# Fitting a nanobody to a charged face of aspartate kinase

How does a binder grip a surface where acidic and basic side chains crowd together among a few hydrophobic ones? That is the problem posed by this largely helical site on aspartate kinase from the Terrabacteria group. All structures and effects on binding here are a prediction model's guesses, presumably sensible but not measured.

The target sequence is: MRDERIWIHGGEFLRVRVPAYLERSLQLALAGVHAPFFEHRDAGALEVVLQGSEWERIAPRFAGSTVTAGFRLVSVHPGPDSAFPARLRRALNEDGVEAALLPSFHHDHVLVRDDQLPRCLEVVRQLLSDSTAR

The starting nanobody, which is the first lead, is: EVQLVESGGGLVQAGGSLRLSCAASGFTFSTATVTWYRQAPGKEREWVAAILSGDLIFYADSVKGRFTISRDNSKNTVYLQMNSLKPEDTAVYYCNVLIRRSVYSSSEYWGQGTQVTVSS

A model of the two together, with the target as the first chain:
């Protein structure tokens, strides 16, 4: 990507919810999965966000998982703006963009449906241009 | 009021080229985000190319290297140059415009679409 503050990851991303009894197997499999991927626990279930191509390689081992497809991943480096995630979430909600934020130490990651990617990018660009990171 | 008119669609043989136009009135394209979408029969609508305010341009993987989006501010028109067309590119193509109203709000406008048919 040409904008050093915005990175659009190639390919489709999936949300995968794994039954609790498969958690250990998934954690072992994730050692061979290429970044970026995101792991979290929600209501006793392990959820992973990862590229579709990575999931295809390991999916036969995880029968019983729930897969939601059709996402793209955008990473944003807003600089030292601790309020940026809250402002981004609000802007996406108010503009009707269905997105999940997946924060990390140095980046905010936005998981968005493919058909809303241009609208999501417009929101991110506007927020970056209006912030102190100008 | 904002109006969008797409044109330039038609029938072309595989390997050929077409240039689509999205002409606008009621605002200037230089500050708008313009996206070309397409929808084939029985398929979900998908974006193919976008030019954001601030000149950032993005292409869908399926069209990179073949399609070029551009803007002519003197004619208040955005173009989609489509080269090396394939039958898979057959769809109705729509111009979509986002106009930023505030930090938290934008207005969205759609054209009525122009048919592109690529014969094998």
């Amino acid at each position: 990507m040409r904008d050093e503050r915005i990175w659009i990851h190639g390919g489709e991303f999936l949300r995968v919810r794994v039954p609790a009894y498969l958690e250990r197997s998934l954690q072992l499999a994730l050692a061979g999965v290429h970044a970026p991927f995101f792991e979290h626990r929600d209501a006793g279930a392990l959820e992973v966000v990862l590229q579709g191509s990575e999931w295809e390689r390991i999916a036969p081992r995880f029968a019983g998982s729930t897969v939601t497809a059709g996402f793209r991943l955008v990473s944003v480096h807003p600089g030292p703006d601790s309020a940026f995630p809250a402002r981004l979430r609000r802007a996406l909600n108010e503009d009707g963009v269905e997105a999940a934020l997946l924060p990390s130490f140095h980046h905010d990651h936005v998981l968005v449906r493919d058909d809303q990617l241009p609208r999501c990018l417009e929101v991110v660009r506007q927020l970056l241009s209006d912030s102190t990171a100008r | 009021e904002v109006q969008l008119v797409e044109s330039g669609g038609g029938l072309v043989q595989a390997g050929g080229s077409l240039r689509l136009s999205c002409a606008a009135s009621g605002f200037t394209f230089s500050t708008a985000t313009v996206t070309w979408y397409r929808q084939a029969p029985g398929k979900e609508r998908e974006w193919v190319a976008a030019i954001l305010s601030g000149d950032l341009i993005f292409y869908a993987d399926s069209v990179k290297g073949r399609f070029t989006i551009s803007r002519d501010n003197s004619k208040n028109t955005v173009y989609l140059q489509m080269n090396s067309l394939k039958p898979e590119d057959t769809a109705v193509y729509y111009c979509n415009v986002l106009i930023r109203r505030s930090v938290y709000s934008s207005s969205e406008y759609w054209g009525q679409g122009t048919q592109v048919t690529v014969s094998s």

Numbering runs sequentially along each chain, not by an antibody scheme.

## Leucine 56 to arginine

Binder Leu56, in CDR2, rests against target Arg125. What happens with arginine in its place?

Predicted affinity falls sharply, and the starting design remains the current lead. The mutant has no reliably modelled binding mode, so repulsion from Arg125 is only a plausible explanation.

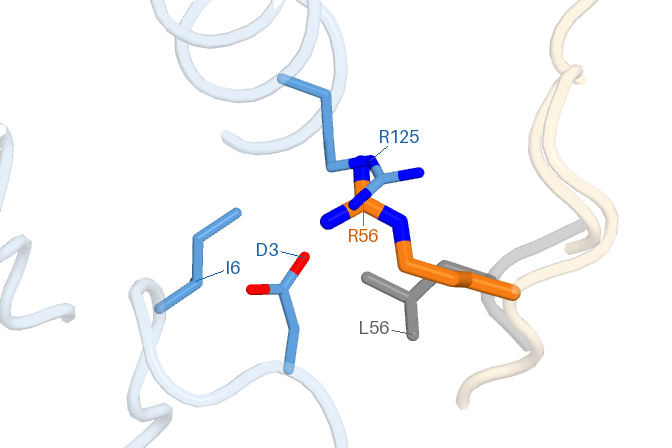
Leucine 56 to arginine overlaid on the earlier pose, with the old side chain gray, the new one orange, and target Asp3, Ile6 and Arg125 blue. Dashes in these pictures mark polar contacts in a single prediction; a bond that most other predictions lack is treated as absent in the text.

## Serine 106 to asparagine

In CDR3, binder Ser106 hydrogen-bonds to target Asp95 and Arg119. How does asparagine compare?

It is predicted to bind better and joins the current lead. Asn106 keeps the bonds to Asp95 and trades Arg119 for target Gln126, suggesting that the longer amide bridges the helices better. Elsewhere, binder Arg100 shifts its salt bridging from target Asp95 and Glu122 to Asp130, while binder Leu52 and Ser53 gain contacts with Glu122.

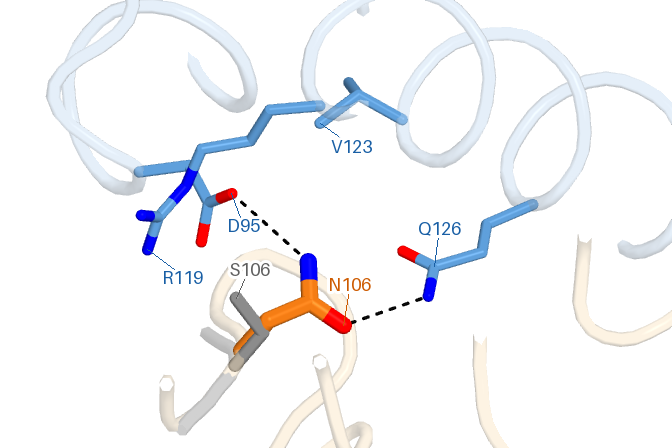
Serine 106 to asparagine, with target Asp95, Arg119, Val123 and Gln126.

## Valine 103 to alanine and serine 105 to lysine

Binder Val103 and Ser105, both in CDR3, only graze target Asp130 and Asp95, respectively. Does replacing them matter?

The predicted effect is positive, and both substitutions are kept. Ala103 makes no lasting contact, but Lys105 hydrogen-bonds to the backbone of target Glu94, and the backbone of binder Asn106 gains a bond to target Arg119. These bonds may explain the gain, though neither substitution is tested alone.

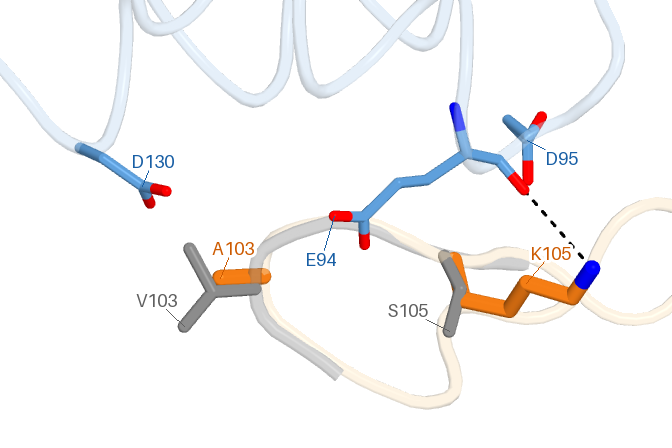
Valine 103 to alanine and serine 105 to lysine, with target Glu94, Asp95 and Asp130.

## Leucine 98 to serine and tyrosine 104 to asparagine

In the binder's CDR3, Leu98 leans on target Arg119, and Tyr104 lies across target Arg90, Ala91 and Glu94. What do smaller polar residues do here?

They bring a large predicted loss and are dropped. No dependable complex emerges. Lost packing is a likely cause, but the blame cannot be divided between the two.

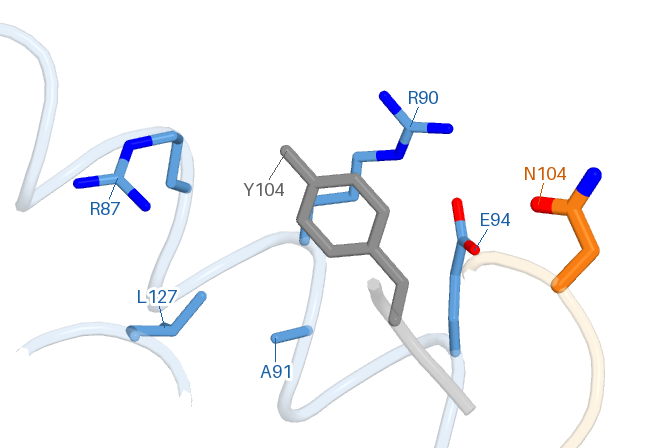
Tyrosine 104 to asparagine overlaid on the earlier pose, with target Arg90, Ala91 and Glu94.

## Tyrosine 104 to aspartate

What if only binder Tyr104 changes, offering an acid to the target's Arg90, Ala91 and Glu94?

The mutant is predicted to bind far worse than the current lead. Asp104 merely brushes target Glu94 and Asp95. It probably cannot cover the helix as the ring does, and it brings negative charge toward two acids.

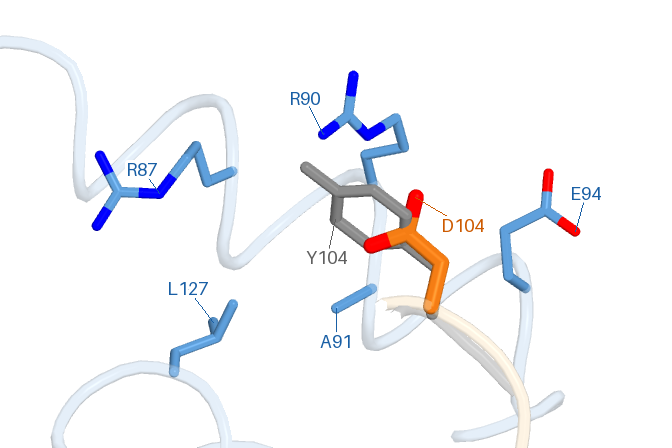
Tyrosine 104 to aspartate, with target Arg87, Arg90, Ala91 and Glu94.

## Lysine 105 to histidine

Binder Lys105 bonds to the backbone of target Glu94. How does histidine fare there?

The substitution is predicted to be harmless but offers no gain, so lysine stays. His105 only skims target Glu94 and Asp95, which suggests that lysine's hydrogen bond is dispensable.

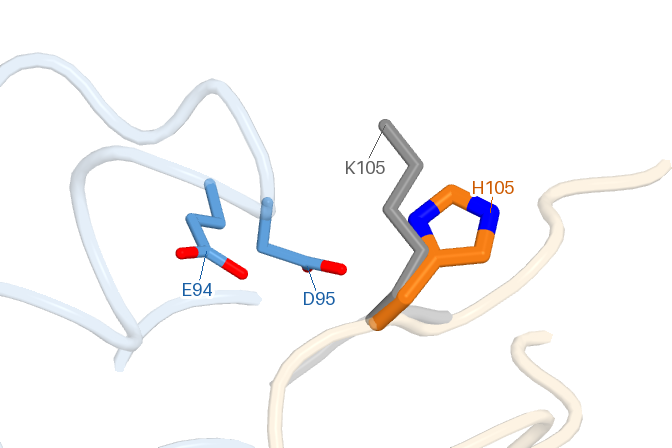
Lysine 105 to histidine, with target Glu94 and Asp95.

## Arginine 100 to glutamine and tyrosine 104 to arginine

Binder Arg100, in CDR3, touches target Gln126 and pairs with Asp130, while binder Tyr104 covers target Arg90, Ala91 and Glu94. What follows from moving the positive charge to position 104?

Predicted affinity falls steeply, and neither substitution is kept. Gln100 still meets Gln126 but forms no salt bridge, and Arg104 touches Ala91 with its charge close to Arg90. Contacts with target Glu122 and Asp95 also go, although binder Asp61 gains a bond to target Gly11. Repulsion and the lost salt bridge could both contribute.

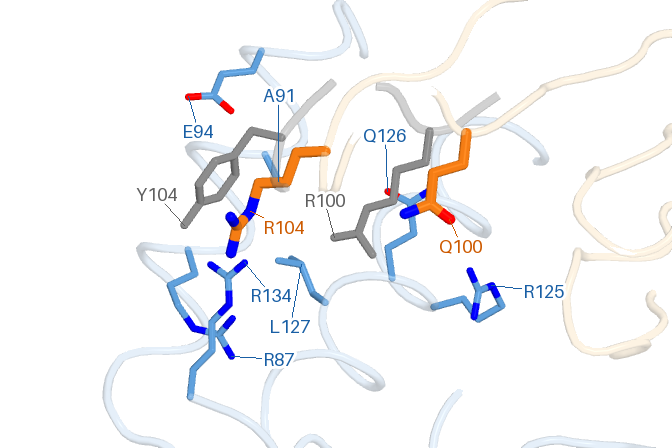
Arginine 100 to glutamine and tyrosine 104 to arginine, with target Ala91, Glu94 and Gln126.

## Leucine 52 to methionine

Binder Leu52, in CDR2, sits against target Leu121, Glu122 and Arg125. How does a longer, unbranched side chain do?

Methionine is predicted to be harmful, so leucine stays. Met52 touches target Pro118 instead of Glu122, and binder Ser53 gives up its bonds to Glu122 while gaining one to Arg125. Branched leucine may hold this region in better register.

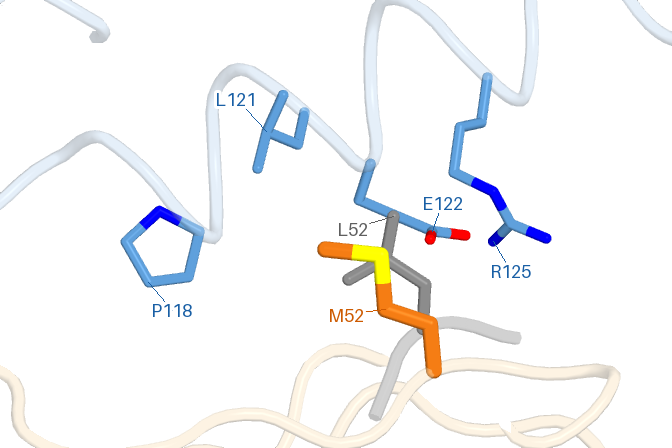
Leucine 52 to methionine, with target Pro118, Leu121, Glu122 and Arg125.

## Phenylalanine 58 to tryptophan

Binder Phe58, in CDR2, covers the target's hydrophobic Ile8 and Leu121. What does a larger ring change?

The predicted effect is negative, and the current lead stands. Trp58 touches the same residues, so the contacts do not explain the loss.

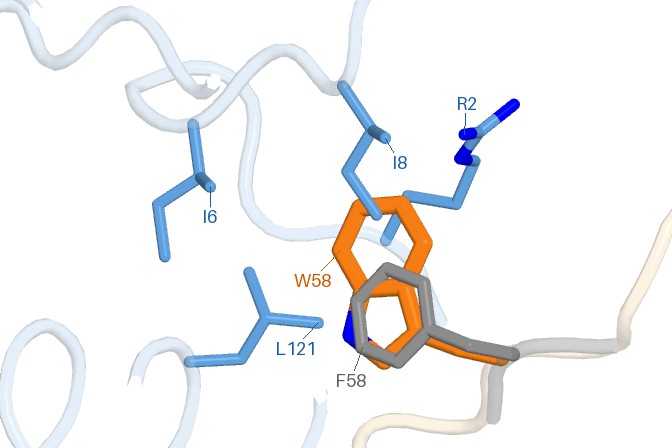
Phenylalanine 58 to tryptophan, with target Arg2, Ile6, Ile8 and Leu121.

## Phenylalanine 58 to tyrosine

And what if that binder ring, against target Ile8 and Leu121, carries a hydroxyl?

Predicted affinity rises, and Tyr58 enters the current lead. Its partners are unchanged, leaving the cause unclear. The hydroxyl may suit the polar edge of the patch.

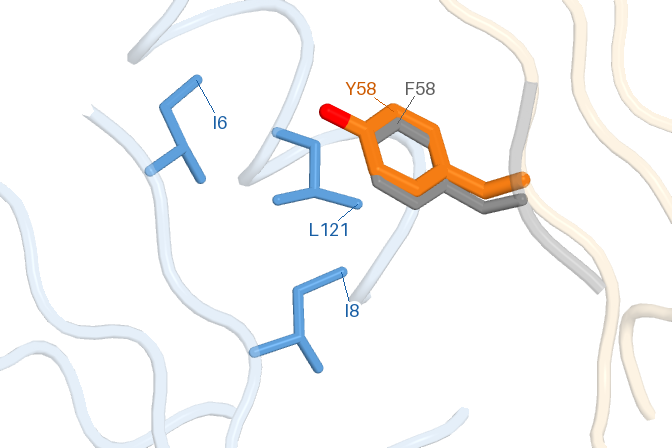
Phenylalanine 58 to tyrosine, with target Ile6, Ile8 and Leu121.

## Aspartate 55 to glycine and asparagine 106 to serine

Binder Asp55, in CDR2, hardly reaches target Met1, whereas binder Asn106 links target Asp95, Arg119 and Gln126. What comes of changing both?

The result is a large predicted loss, and the pair is discarded. Gly55 remains marginal, Ser106 bonds only to Asp95, and binder Leu56 loses contact with target Arg125. This fits the earlier preference for asparagine, but glycine may also loosen CDR2.

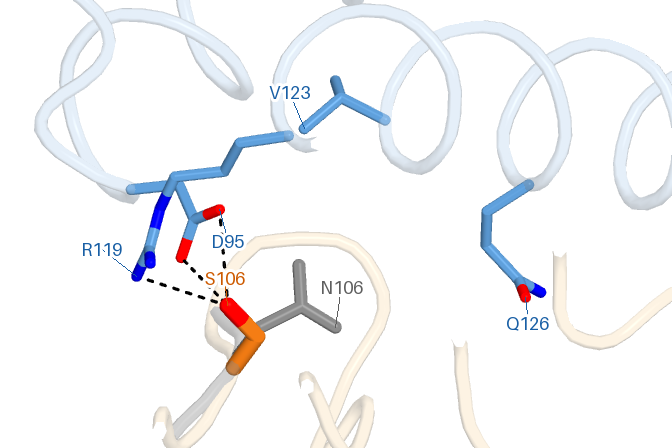
Asparagine 106 to serine, with target Asp95, Arg119, Val123 and Gln126.

## Tyrosine 58 to arginine

Binder Tyr58 lies on target Ile8 and Leu121. How does a long, charged side chain compare?

It is predicted to bind worse, so tyrosine remains. Arg58 keeps Ile8 and forms a salt bridge with target Asp3, but leaves Leu121, and binder Leu52 parts from target Glu122. The new charge pair apparently does not repay the lost packing.

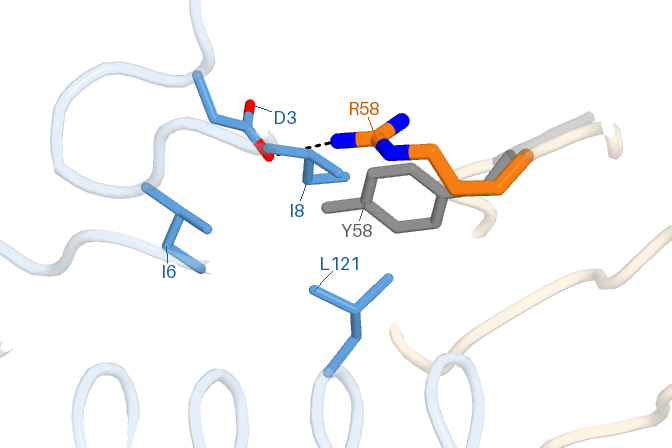
Tyrosine 58 to arginine, with target Asp3, Ile6, Ile8 and Leu121.

## Tyrosine 104 to phenylalanine and asparagine 106 to leucine

Binder Tyr104 spans target Arg90, Ala91 and Glu94, and binder Asn106 bonds to target Asp95, Arg119 and Gln126. What happens with nonpolar residues of similar shape?

Predicted affinity falls, and the current lead is unchanged. Phe104 retains only Glu94. Leu106 nestles against target Asp95, Arg119 and Glu122, but its only remaining hydrogen bond runs from its backbone to Arg119. Binder Arg100 also switches from target Asp130 to Asp95. Either missing polar group could matter.

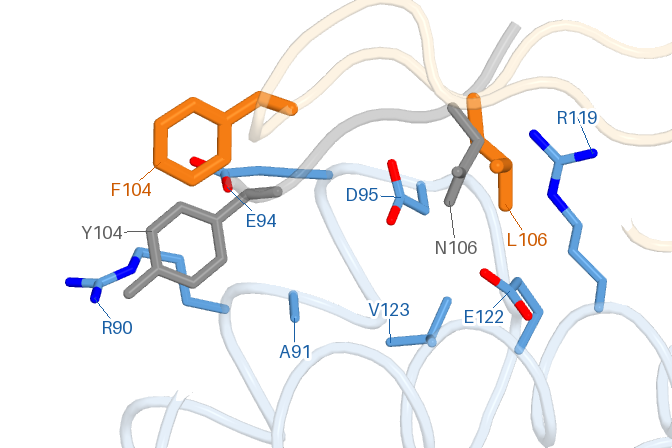
Tyrosine 104 to phenylalanine and asparagine 106 to leucine, with target Arg90, Glu94, Asp95 and Arg119.

## Leucine 98 to aspartate

Binder Leu98 presses against target Arg119. What does an opposite charge do beside that arginine?

Aspartate is predicted to be very harmful and is not kept. The mutant cannot be placed on the target with confidence. Leucine presumably supplies nonpolar packing that a short acid, costly to strip of water, cannot replace.

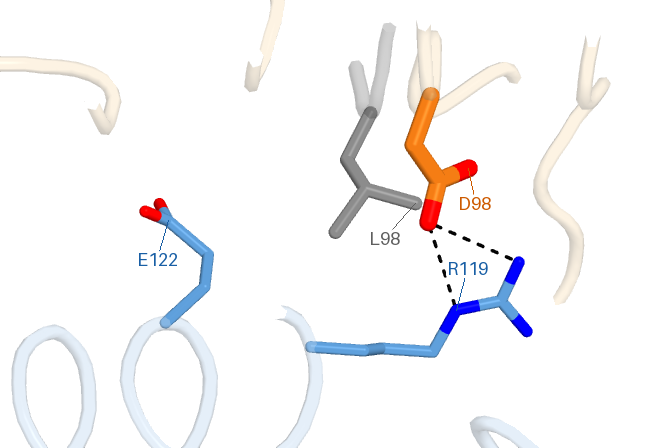
Leucine 98 to aspartate, with target Arg119 and Glu122.

## Arginine 100 to histidine

Binder Arg100 lies along target Gln126 and forms a salt bridge with Asp130. How does histidine perform?

The predicted effect is strongly negative, so arginine stays. His100 hydrogen-bonds to target Glu122 and Gln126, but the salt bridge is gone. Binder Tyr104 moves from target Arg90 and Glu94 toward Leu127 and Asp130, suggesting that arginine's reach and charge help organize the loop.

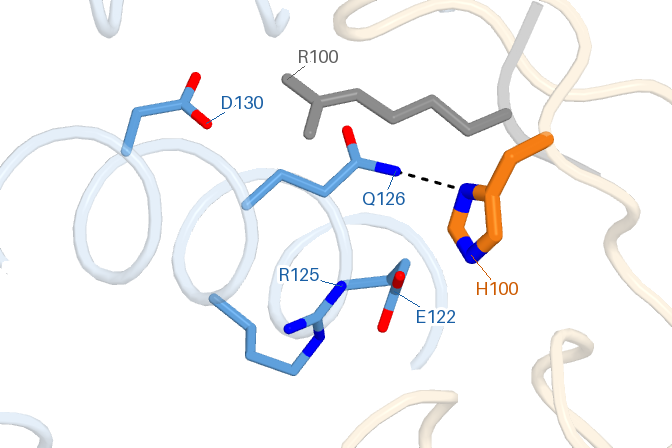
Arginine 100 to histidine, with target Glu122, Arg125, Gln126 and Asp130.

## The resulting nanobody

The best design combines phenylalanine 58 to tyrosine, valine 103 to alanine, serine 105 to lysine and serine 106 to asparagine. It is predicted to bind far better than the start, with a confidently modelled interface.

Its sequence is: EVQLVESGGGLVQAGGSLRLSCAASGFTFSTATVTWYRQAPGKEREWVAAILSGDLIYYADSVKGRFTISRDNSKNTVYLQMNSLKPEDTAVYYCNVLIRRSAYKNSEYWGQGTQVTVSS

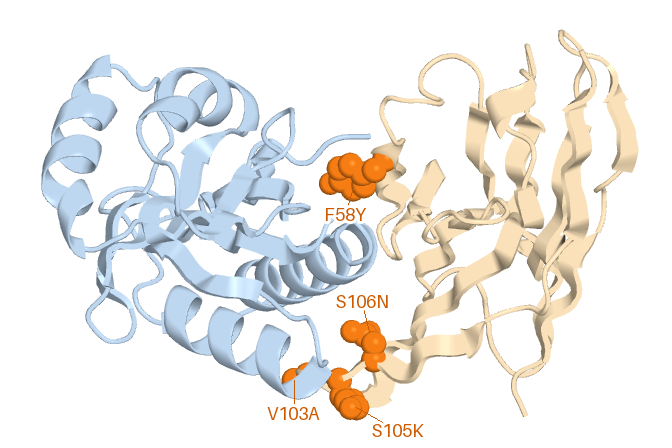
The final complex, with the target pale blue, the binder pale orange and side chains that differ from the start as orange spheres.

## What does this target want from a binder?

The predictions favor packing even against charged target residues: binder Leu98 on Arg119, binder Leu52 and Leu56 on Arg125, and binder Tyr104 across Arg90, Ala91 and Glu94. At binder position 58, tyrosine is the preferred cover for target Ile8 and Leu121.

Among polar contacts, they favor binder Arg100 reaching target Asp130 and binder Asn106 bridging target Asp95, Arg119 and Gln126. Position 105 accepts lysine or histidine. Binder Thr33, Thr35, Tyr37, Trp47, Ala50 and Ser53 also contact the target between Asp114 and Arg125, but their preferences are untested.

The predictions argue against arginine at 56 or 58, tryptophan at 58, methionine at 52, histidine at 100, and aspartate at 98 or 104. A nearby opposite charge is not, by itself, a reason to give up a well-packed side chain.